Client: The target is the pilus assembly protein CpaE from Chloroflexota: MISLDLALQLKDAGLVWHTTLHDFFAIPDRDMDTRVFVLSDMMATMELLRGWPAVVFHGTSEWALDYLLTHEAVWLPTEGQLREKLEAELQVRNGRFHHLTRLDEGYKCELSQADRPLDFAAATASDAYGLALLHLLRQPAPG

My starting minibinder is: SKKEEKKRKIKALQKIITDLYFDYVDHMIDKPENWDSFSKKTQKEKDQATIDFENSLRGLLKELKEIKESN

The two are predicted to dock like this:
């Protein structure tokens, strides 16, 4: 699982959450920032409230929330989702993904931009992909 | 009383639903402390866990609705 701090940095850098069934998310600033939630078709459902994307909670009063707007949440992309976003971002920036390498204590994500090699190391594969994606998103828009 | 028994049943069921939801999330996420266990699960096993979760949740939410609507 991507770390919450890195997910927040990705959001601030412009990573957009297009909600899909079974996506994971966190709710910062609500005494729930250590909890992971999942979108479902029965409990934490995707809805529009007056045209705004929202998550609506059903079936429990023990959570202090009936709903929240999706921009108030933080998408926690999976390792596969991070890899897909990274490769898509590289494609529009004329970069290339090379590989993810297992180290003694972590992972290293290796890529290139304009034939210059770059790598990003983290304790988890998700965070290695996330650091690489963050680096790209903090650059000026391509084009 | 019947009203107190109904409230007690609703609260008990809501707790079961909440525990099921977060147990499912914990089962499905790749936390660093359970990486070996998570990385050994096949996609088929993950899909089955999702089916089981959804079936259980659907039944519990139906039961909750029926209790709330009973006299």
């Amino acid at each position: 699982m991507i770390s919450l701090d890195l997910a927040l940095q990705l959001k601030d850098a412009g990573l957009v959450w297009h909600t899909t069934l079974h996506d994971f998310f966190a709710i910062p600033d609500r005494d729930m920032d250590t909890r992971v939630f999942v979108l479902s078709d029965m409990m934490a459902t995707m809805e529009l409230l007056r045209g705004w994307p929202a998550v609506v909670f059903h079936g429990t009063s023990e959570w202090a929330l009936d709903y929240l707007l999706t921009h108030e949440a933080v998408w926690l992309p999976t390792e596969g989702q991070l890899r897909e976003k990274l490769e898509a971002e590289l494609q529009v920036r004329n970069g290339r993904f090379h590989h993810l390498t297992r180290l003694d204590e972590g992972y290293k994500c290796e890529l290139s931009q304009a034939d210059r090699p770059l790598d990003f190391a983290a304790a988890t594969a998700s965070d290695a992909y996330g650091l690489a994606l963050l680096h790209l998103l903090r650059q000026p828009a391509p084009g | 009383s019947k009203k107190e028994e109904k409230k007690r049943k609703i609260k008990a069921l809501q707790k079961i639903i909440t525990d099921l939801y977060f147990d499912y999330v914990d089962h499905m996420i790749d936390k660093p402390e359970n990486w070996d266990s998570f990385s050994k699960k096949t996609q088929k096993e993950k899909d089955q866990a999702t089916i089981d979760f959804e079936n259980s949740l659907r039944g519990l939410l139906k039961e909750l609705k029926e209790i709330k609507e009973s006299n």

Consultant: Every structure and outcome here is predicted, and none comes from measurement.

Client: Binder Glu54, in helix 2, hydrogen-bonds to target His22, touches Met42 and lies near the like-charged Asp41. Where does E54A land relative to the starting design?

Consultant: Below it, in the predictions. Alanine makes no lasting contact, and losing the hydrogen bond and packing probably outweighs any relief from charge repulsion.

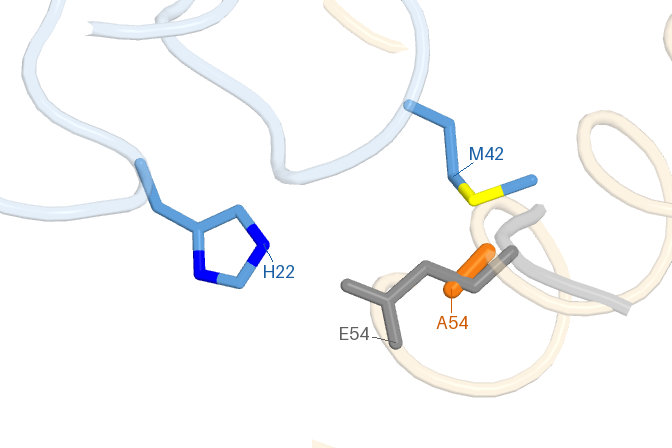
E54A beside target His22 and Met42, with the old side chain gray, the new one orange and target residues blue. Each close-up shows one of several predicted models, with close polar atoms joined by dashes; only those that persist from model to model count as bonds in the text.

Client: Ile17 in helix 1 meets target Met43, and Leu64 in helix 2 meets Gly59. Can I order I17S+L64Y without worrying about losing binding?

Consultant: No, predicted binding drops sharply. Both contacts persist, but the binder shifts position. Serine may offer too little nonpolar surface, or tyrosine too much bulk; their effects can't be separated.

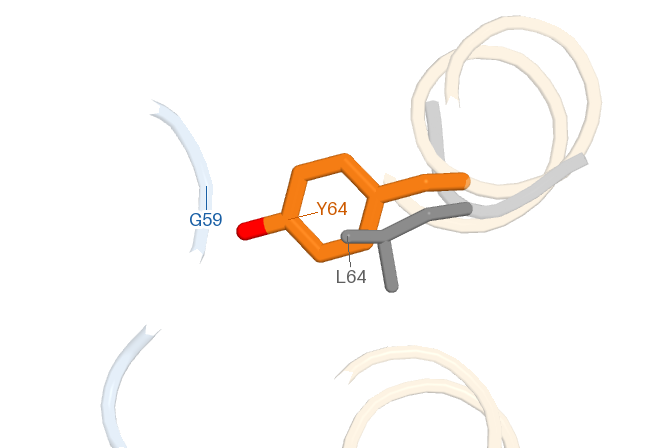
L64Y beside target Gly59.

Client: Phe53 and Ile67, in helix 2, have no stable target contact. Any binding penalty from F53Y+I67L?

Consultant: None; it's a predicted bonus, and this becomes the best design so far. Neither new residue engages the target, but the binder resettles. Its Tyr24, Val25 and Met28 gain target Met42, Phe37 and His22, respectively, while some contacts disappear, including a backbone hydrogen bond to Met1. The benefit is probably indirect, and could come from either change.

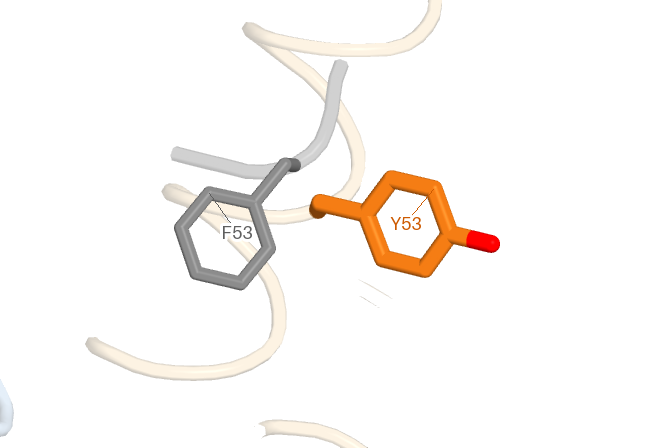
F53Y, with no target residue close enough to draw.

Client: Glu33, in helix 1, also lacks a steady partner. Where does E33Q land against that design?

Consultant: Above it, as modelled, so we keep it too. Glutamine adds no contact, though removing a negative charge near target Glu79 may help.

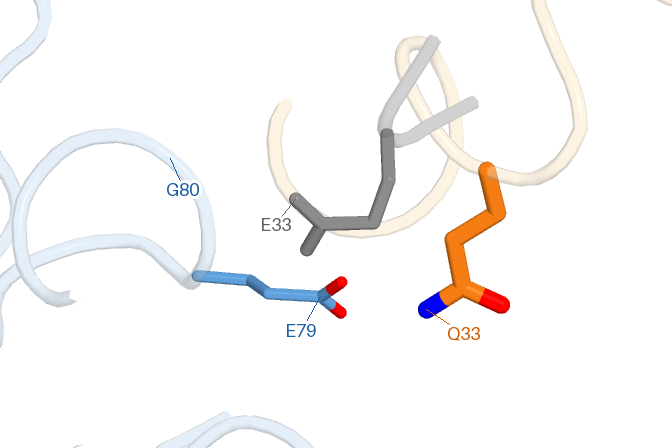
E33Q with target Glu79 and Gly80.

Client: Glu54 still bonds to target His22 and touches Met42. Is E54L safe to order?

Consultant: No, expect much weaker binding. Leucine keeps Met42 but cannot hydrogen-bond to His22, and binder Arg58 loses a salt bridge to target Asp41. Nonpolar contact seems a poor substitute here.

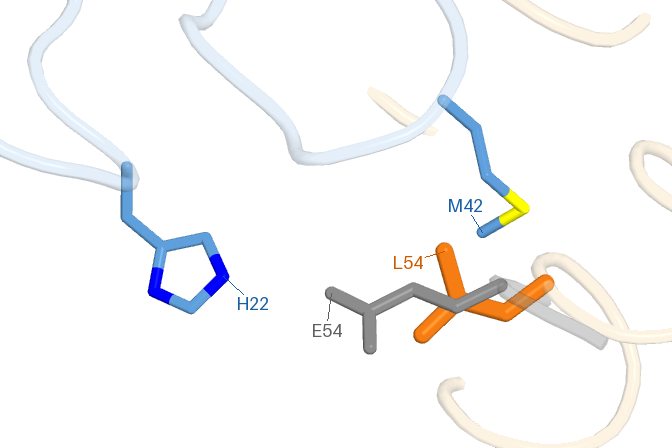
E54L with target His22 and Met42.

Client: Lys9 in helix 1 and Lys40 in helix 2 make no lasting target contact. Any penalty from K9R+K40E?

Consultant: None predicted, and no bonus either, so we leave them out. Both stay uninvolved, and binder Thr18 loses its hydrogen bond to target Thr60 at no apparent cost.

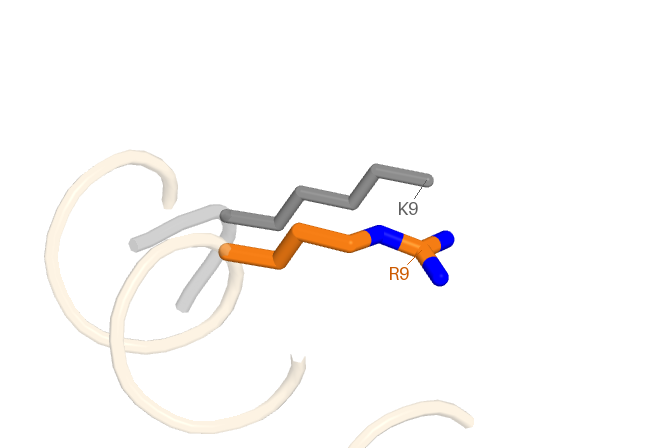
K9R, with no target residue near enough to show.

Client: Val25, in helix 1, rests against target Val36, Phe37 and Val38. Where does V25N land?

Consultant: Far below the best design so far, by prediction. Asparagine hydrogen-bonds to the Val36 backbone and keeps Val38 but loses Phe37. Binder Tyr21 also loses its packing against Val38, and Thr18 its bond to Thr60. One new bond probably can't repay putting a polar amide into a hydrophobic patch.

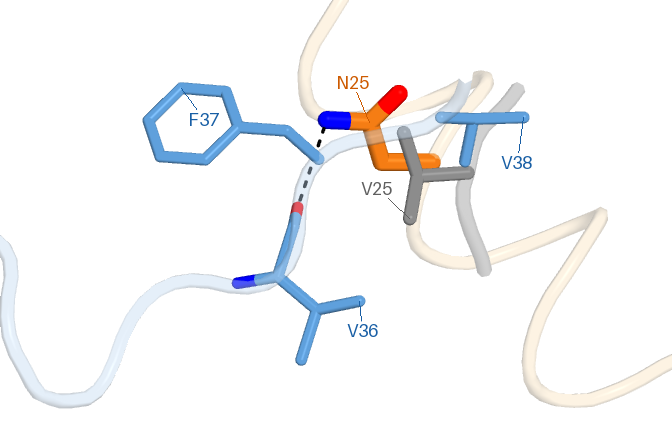
V25N with target Val36, Phe37 and Val38.

Client: Ile29, in helix 1, nestles against target Met1, Phe24 and Val36. Can I order I29F without losing binding?

Consultant: No, computed binding falls steeply. Phenylalanine reaches the same residues, so contacts alone don't explain it; the ring may fit less well.

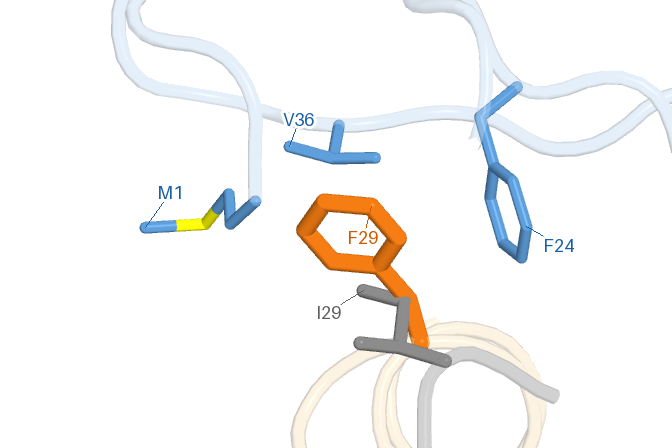
I29F with target Met1, Phe24 and Val36.

Client: Leu57, in helix 2, lies against target Met42 and Met43. Any penalty from L57A?

Consultant: Yes, a large predicted one. Alanine reaches only Met42. Binder Met28 and Glu54 lose His22, the Arg58 salt bridge breaks, and Glu54 sits near Asp41's like charge. Leucine seems to brace this whole region.

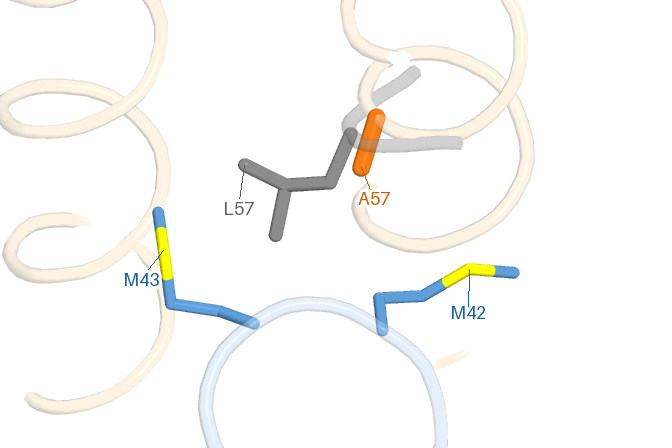
L57A with target Met42 and Met43.

Client: Phe22, in helix 1, touches target Arg35, Phe37 and Trp63, while Leu64 meets Gly59. Where does F22Y+L64E land?

Consultant: Far lower in the predictions. Tyrosine adds a hydrogen bond to Trp63 but loses Phe37, and glutamate only grazes Gly59. Helix 2 also loses its polar links to His22 and Asp41. Added polarity at either site could be responsible.

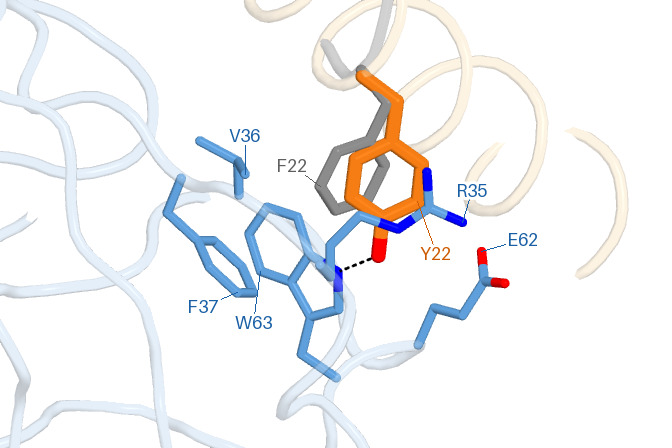
F22Y with target Arg35, Val36, Phe37, Glu62 and Trp63.

Client: Gln14, in helix 1, touches target Thr60. Can I order Q14H without worry?

Consultant: No, binding is expected to drop a lot. Histidine keeps Thr60 and adds packing and a backbone hydrogen bond with Gly59. Those added contacts leave the drop unexplained.

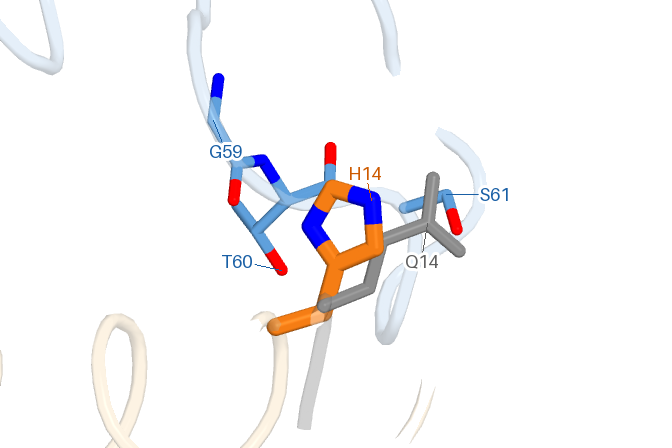
Q14H with target Gly59, Thr60 and Ser61.

Client: Leu61, in helix 2, contacts target Met42, Met43 and His58. Any penalty from L61A?

Consultant: Yes, a predicted penalty. Alanine just brushes Met43, probably leaving a gap where leucine covered nonpolar surface.

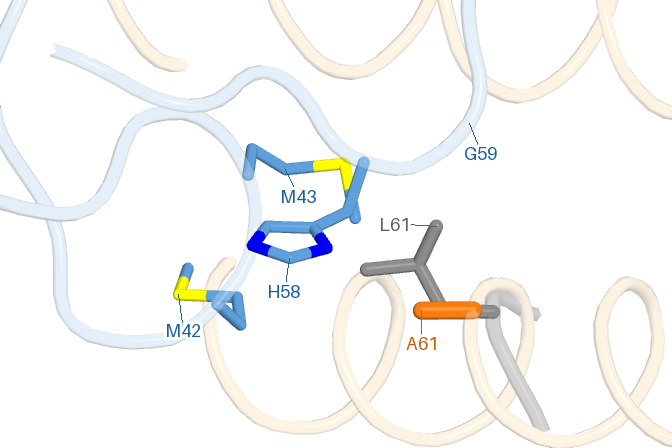
L61A with target Met42, Met43, His58 and Gly59.

Client: Back to Glu54, which pairs with target His22 and touches Met42. Where does E54F land?

Consultant: Far below, as computed. The ring keeps Met42, but the His22 bond and Arg58 salt bridge go, as do binder Thr18's contacts with Thr60 and Glu62. Alanine, leucine and phenylalanine all forfeit the His22 bond, suggesting that it matters.

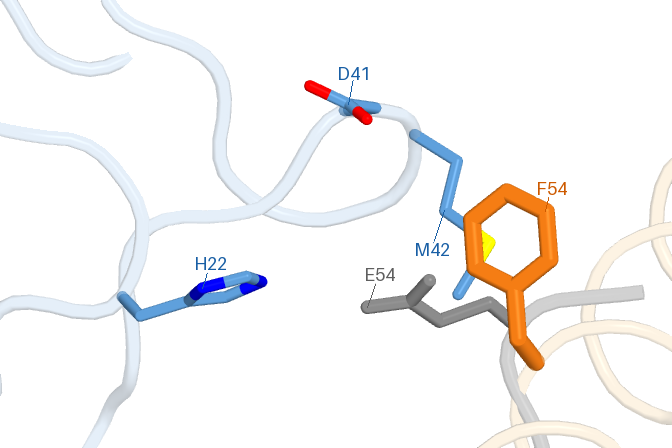
E54F with target His22, Asp41 and Met42.

Client: Pro32, in helix 1, has no steady target contact. Can I order P32A without losing binding?

Consultant: Yes, predicted binding improves, making this the best design so far. Alanine meets target Phe24, although binder Thr18 loses Thr60 and Glu62. The new contact may help, as may freeing the backbone from proline's constraint.

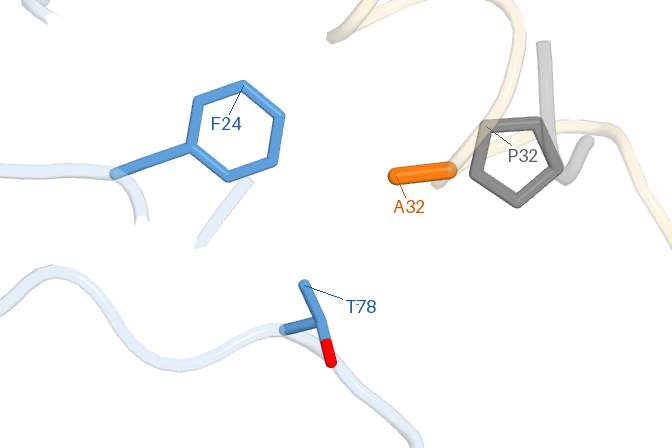
P32A with target Phe24 and Thr78.

Client: With Ala32 in place, Ile29 still touches target Met1, Phe24 and Val36. Any penalty from I29F now?

Consultant: Yes, the predictions show one. The ring keeps Met1 and Phe24 but loses Val36, while binder Ile17 gains Thr60. Isoleucine's compact, branched shape seems to suit both backgrounds better.

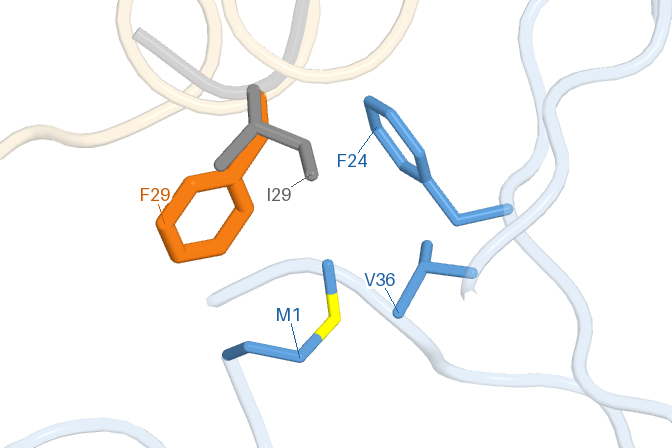
I29F in the Ala32 background, with target Met1, Phe24 and Val36.

Client: Ile29 has those same partners, and Leu61 has target Met42, Met43 and His58. Where does I29P+L61I land?

Consultant: Far below, as modelled. Proline loses all of that position's contacts, isoleucine loses His58, and binder Ala32 leaves Phe24, despite some gains elsewhere. Proline may distort the helix, but this mutant can't tell us which change costs more.

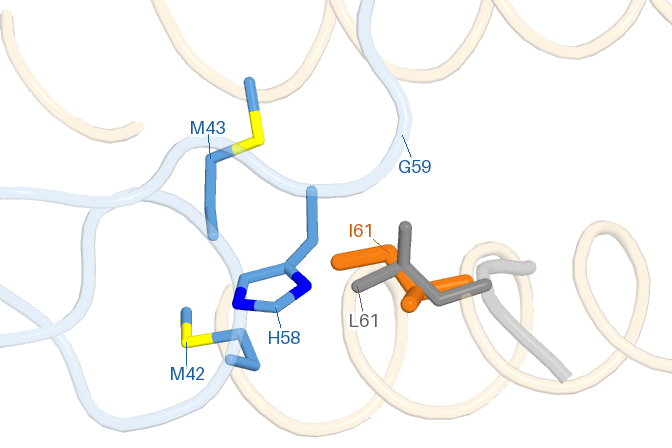
L61I with target Met42, Met43, His58 and Gly59.

Client: Leu57 sits against target Met42 and Met43. Can I safely order L57F?

Consultant: No, binding likely drops. Phenylalanine keeps both methionines, and binder Gln33 and Asn34 reach target Glu79, but the Arg58 salt bridge breaks. It also broke with alanine, so leucine's size may position this helix best.

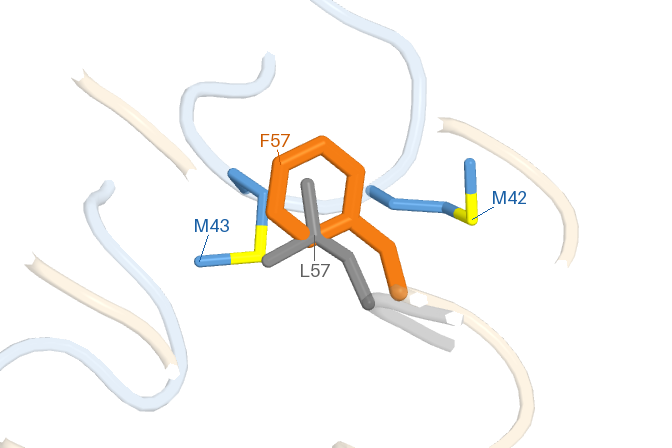
L57F with target Met42 and Met43.

Client: Thr18, in helix 1, touches target Trp63. Any penalty from T18R?

Consultant: None predicted, and no bonus, so threonine stays. Arginine keeps Trp63, while binder Tyr24 gains Met42 and Gln33 gains Met1. The site seems to accommodate a long, charged side chain.

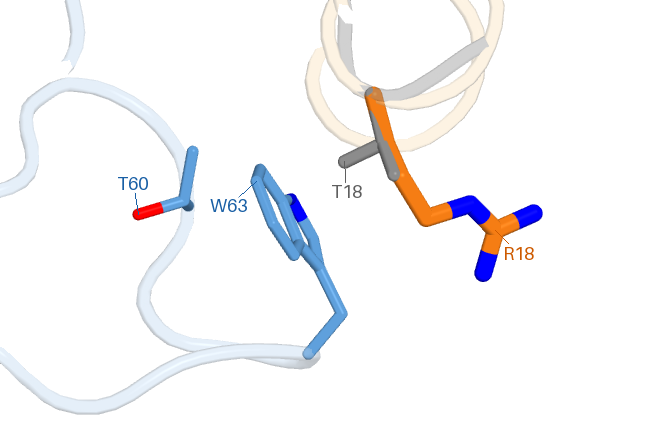
T18R with target Thr60 and Trp63.

Client: Which design is best overall?

Consultant: The one carrying P32A+E33Q+F53Y+I67L, which has a confidently modelled interface and is predicted to bind far better than the start: SKKEEKKRKIKALQKIITDLYFDYVDHMIDKAQNWDSFSKKTQKEKDQATIDYENSLRGLLKELKELKESN

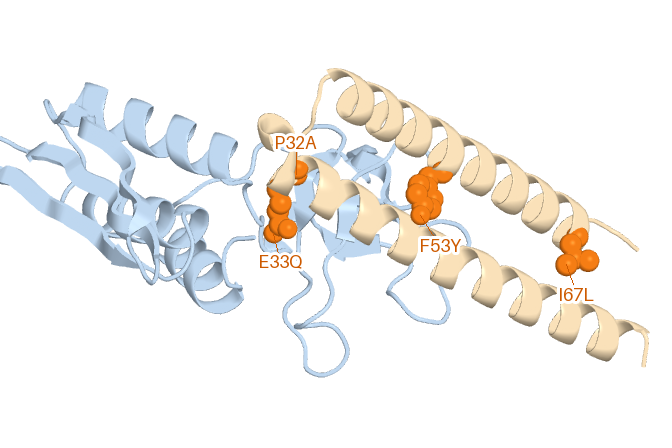
The final complex, with the target pale blue, the binder pale orange and side chains that differ from the start as orange spheres.

Client: So what does this target want from a binder?

Consultant: The predictions favor closely fitted hydrophobic side chains on both helices. On helix 1, that means Val25 against target Val36, Phe37 and Val38, Ile29 against Met1, Phe24 and Val36, and a small Ala32 beside Phe24. Binder Tyr21 bonds to the Val38 backbone and Phe22 meets Arg35, Phe37 and Trp63, though neither was changed alone.

On helix 2, they favor Leu57 and Leu61 over the target's Met42 and Met43. Beside these sit two polar links, binder Glu54 to target His22 and binder Arg58 to target Asp41. Outside the direct contacts, neutral Gln33 and the Tyr53 and Leu67 pair are preferred, while position 18 accepts threonine or arginine.

The predictions argue against nonpolar replacements for Glu54, alanine at 57 or 61, phenylalanine at 29 or 57, asparagine at 25 and histidine at 14. The last two show that an extra hydrogen bond need not improve predicted binding.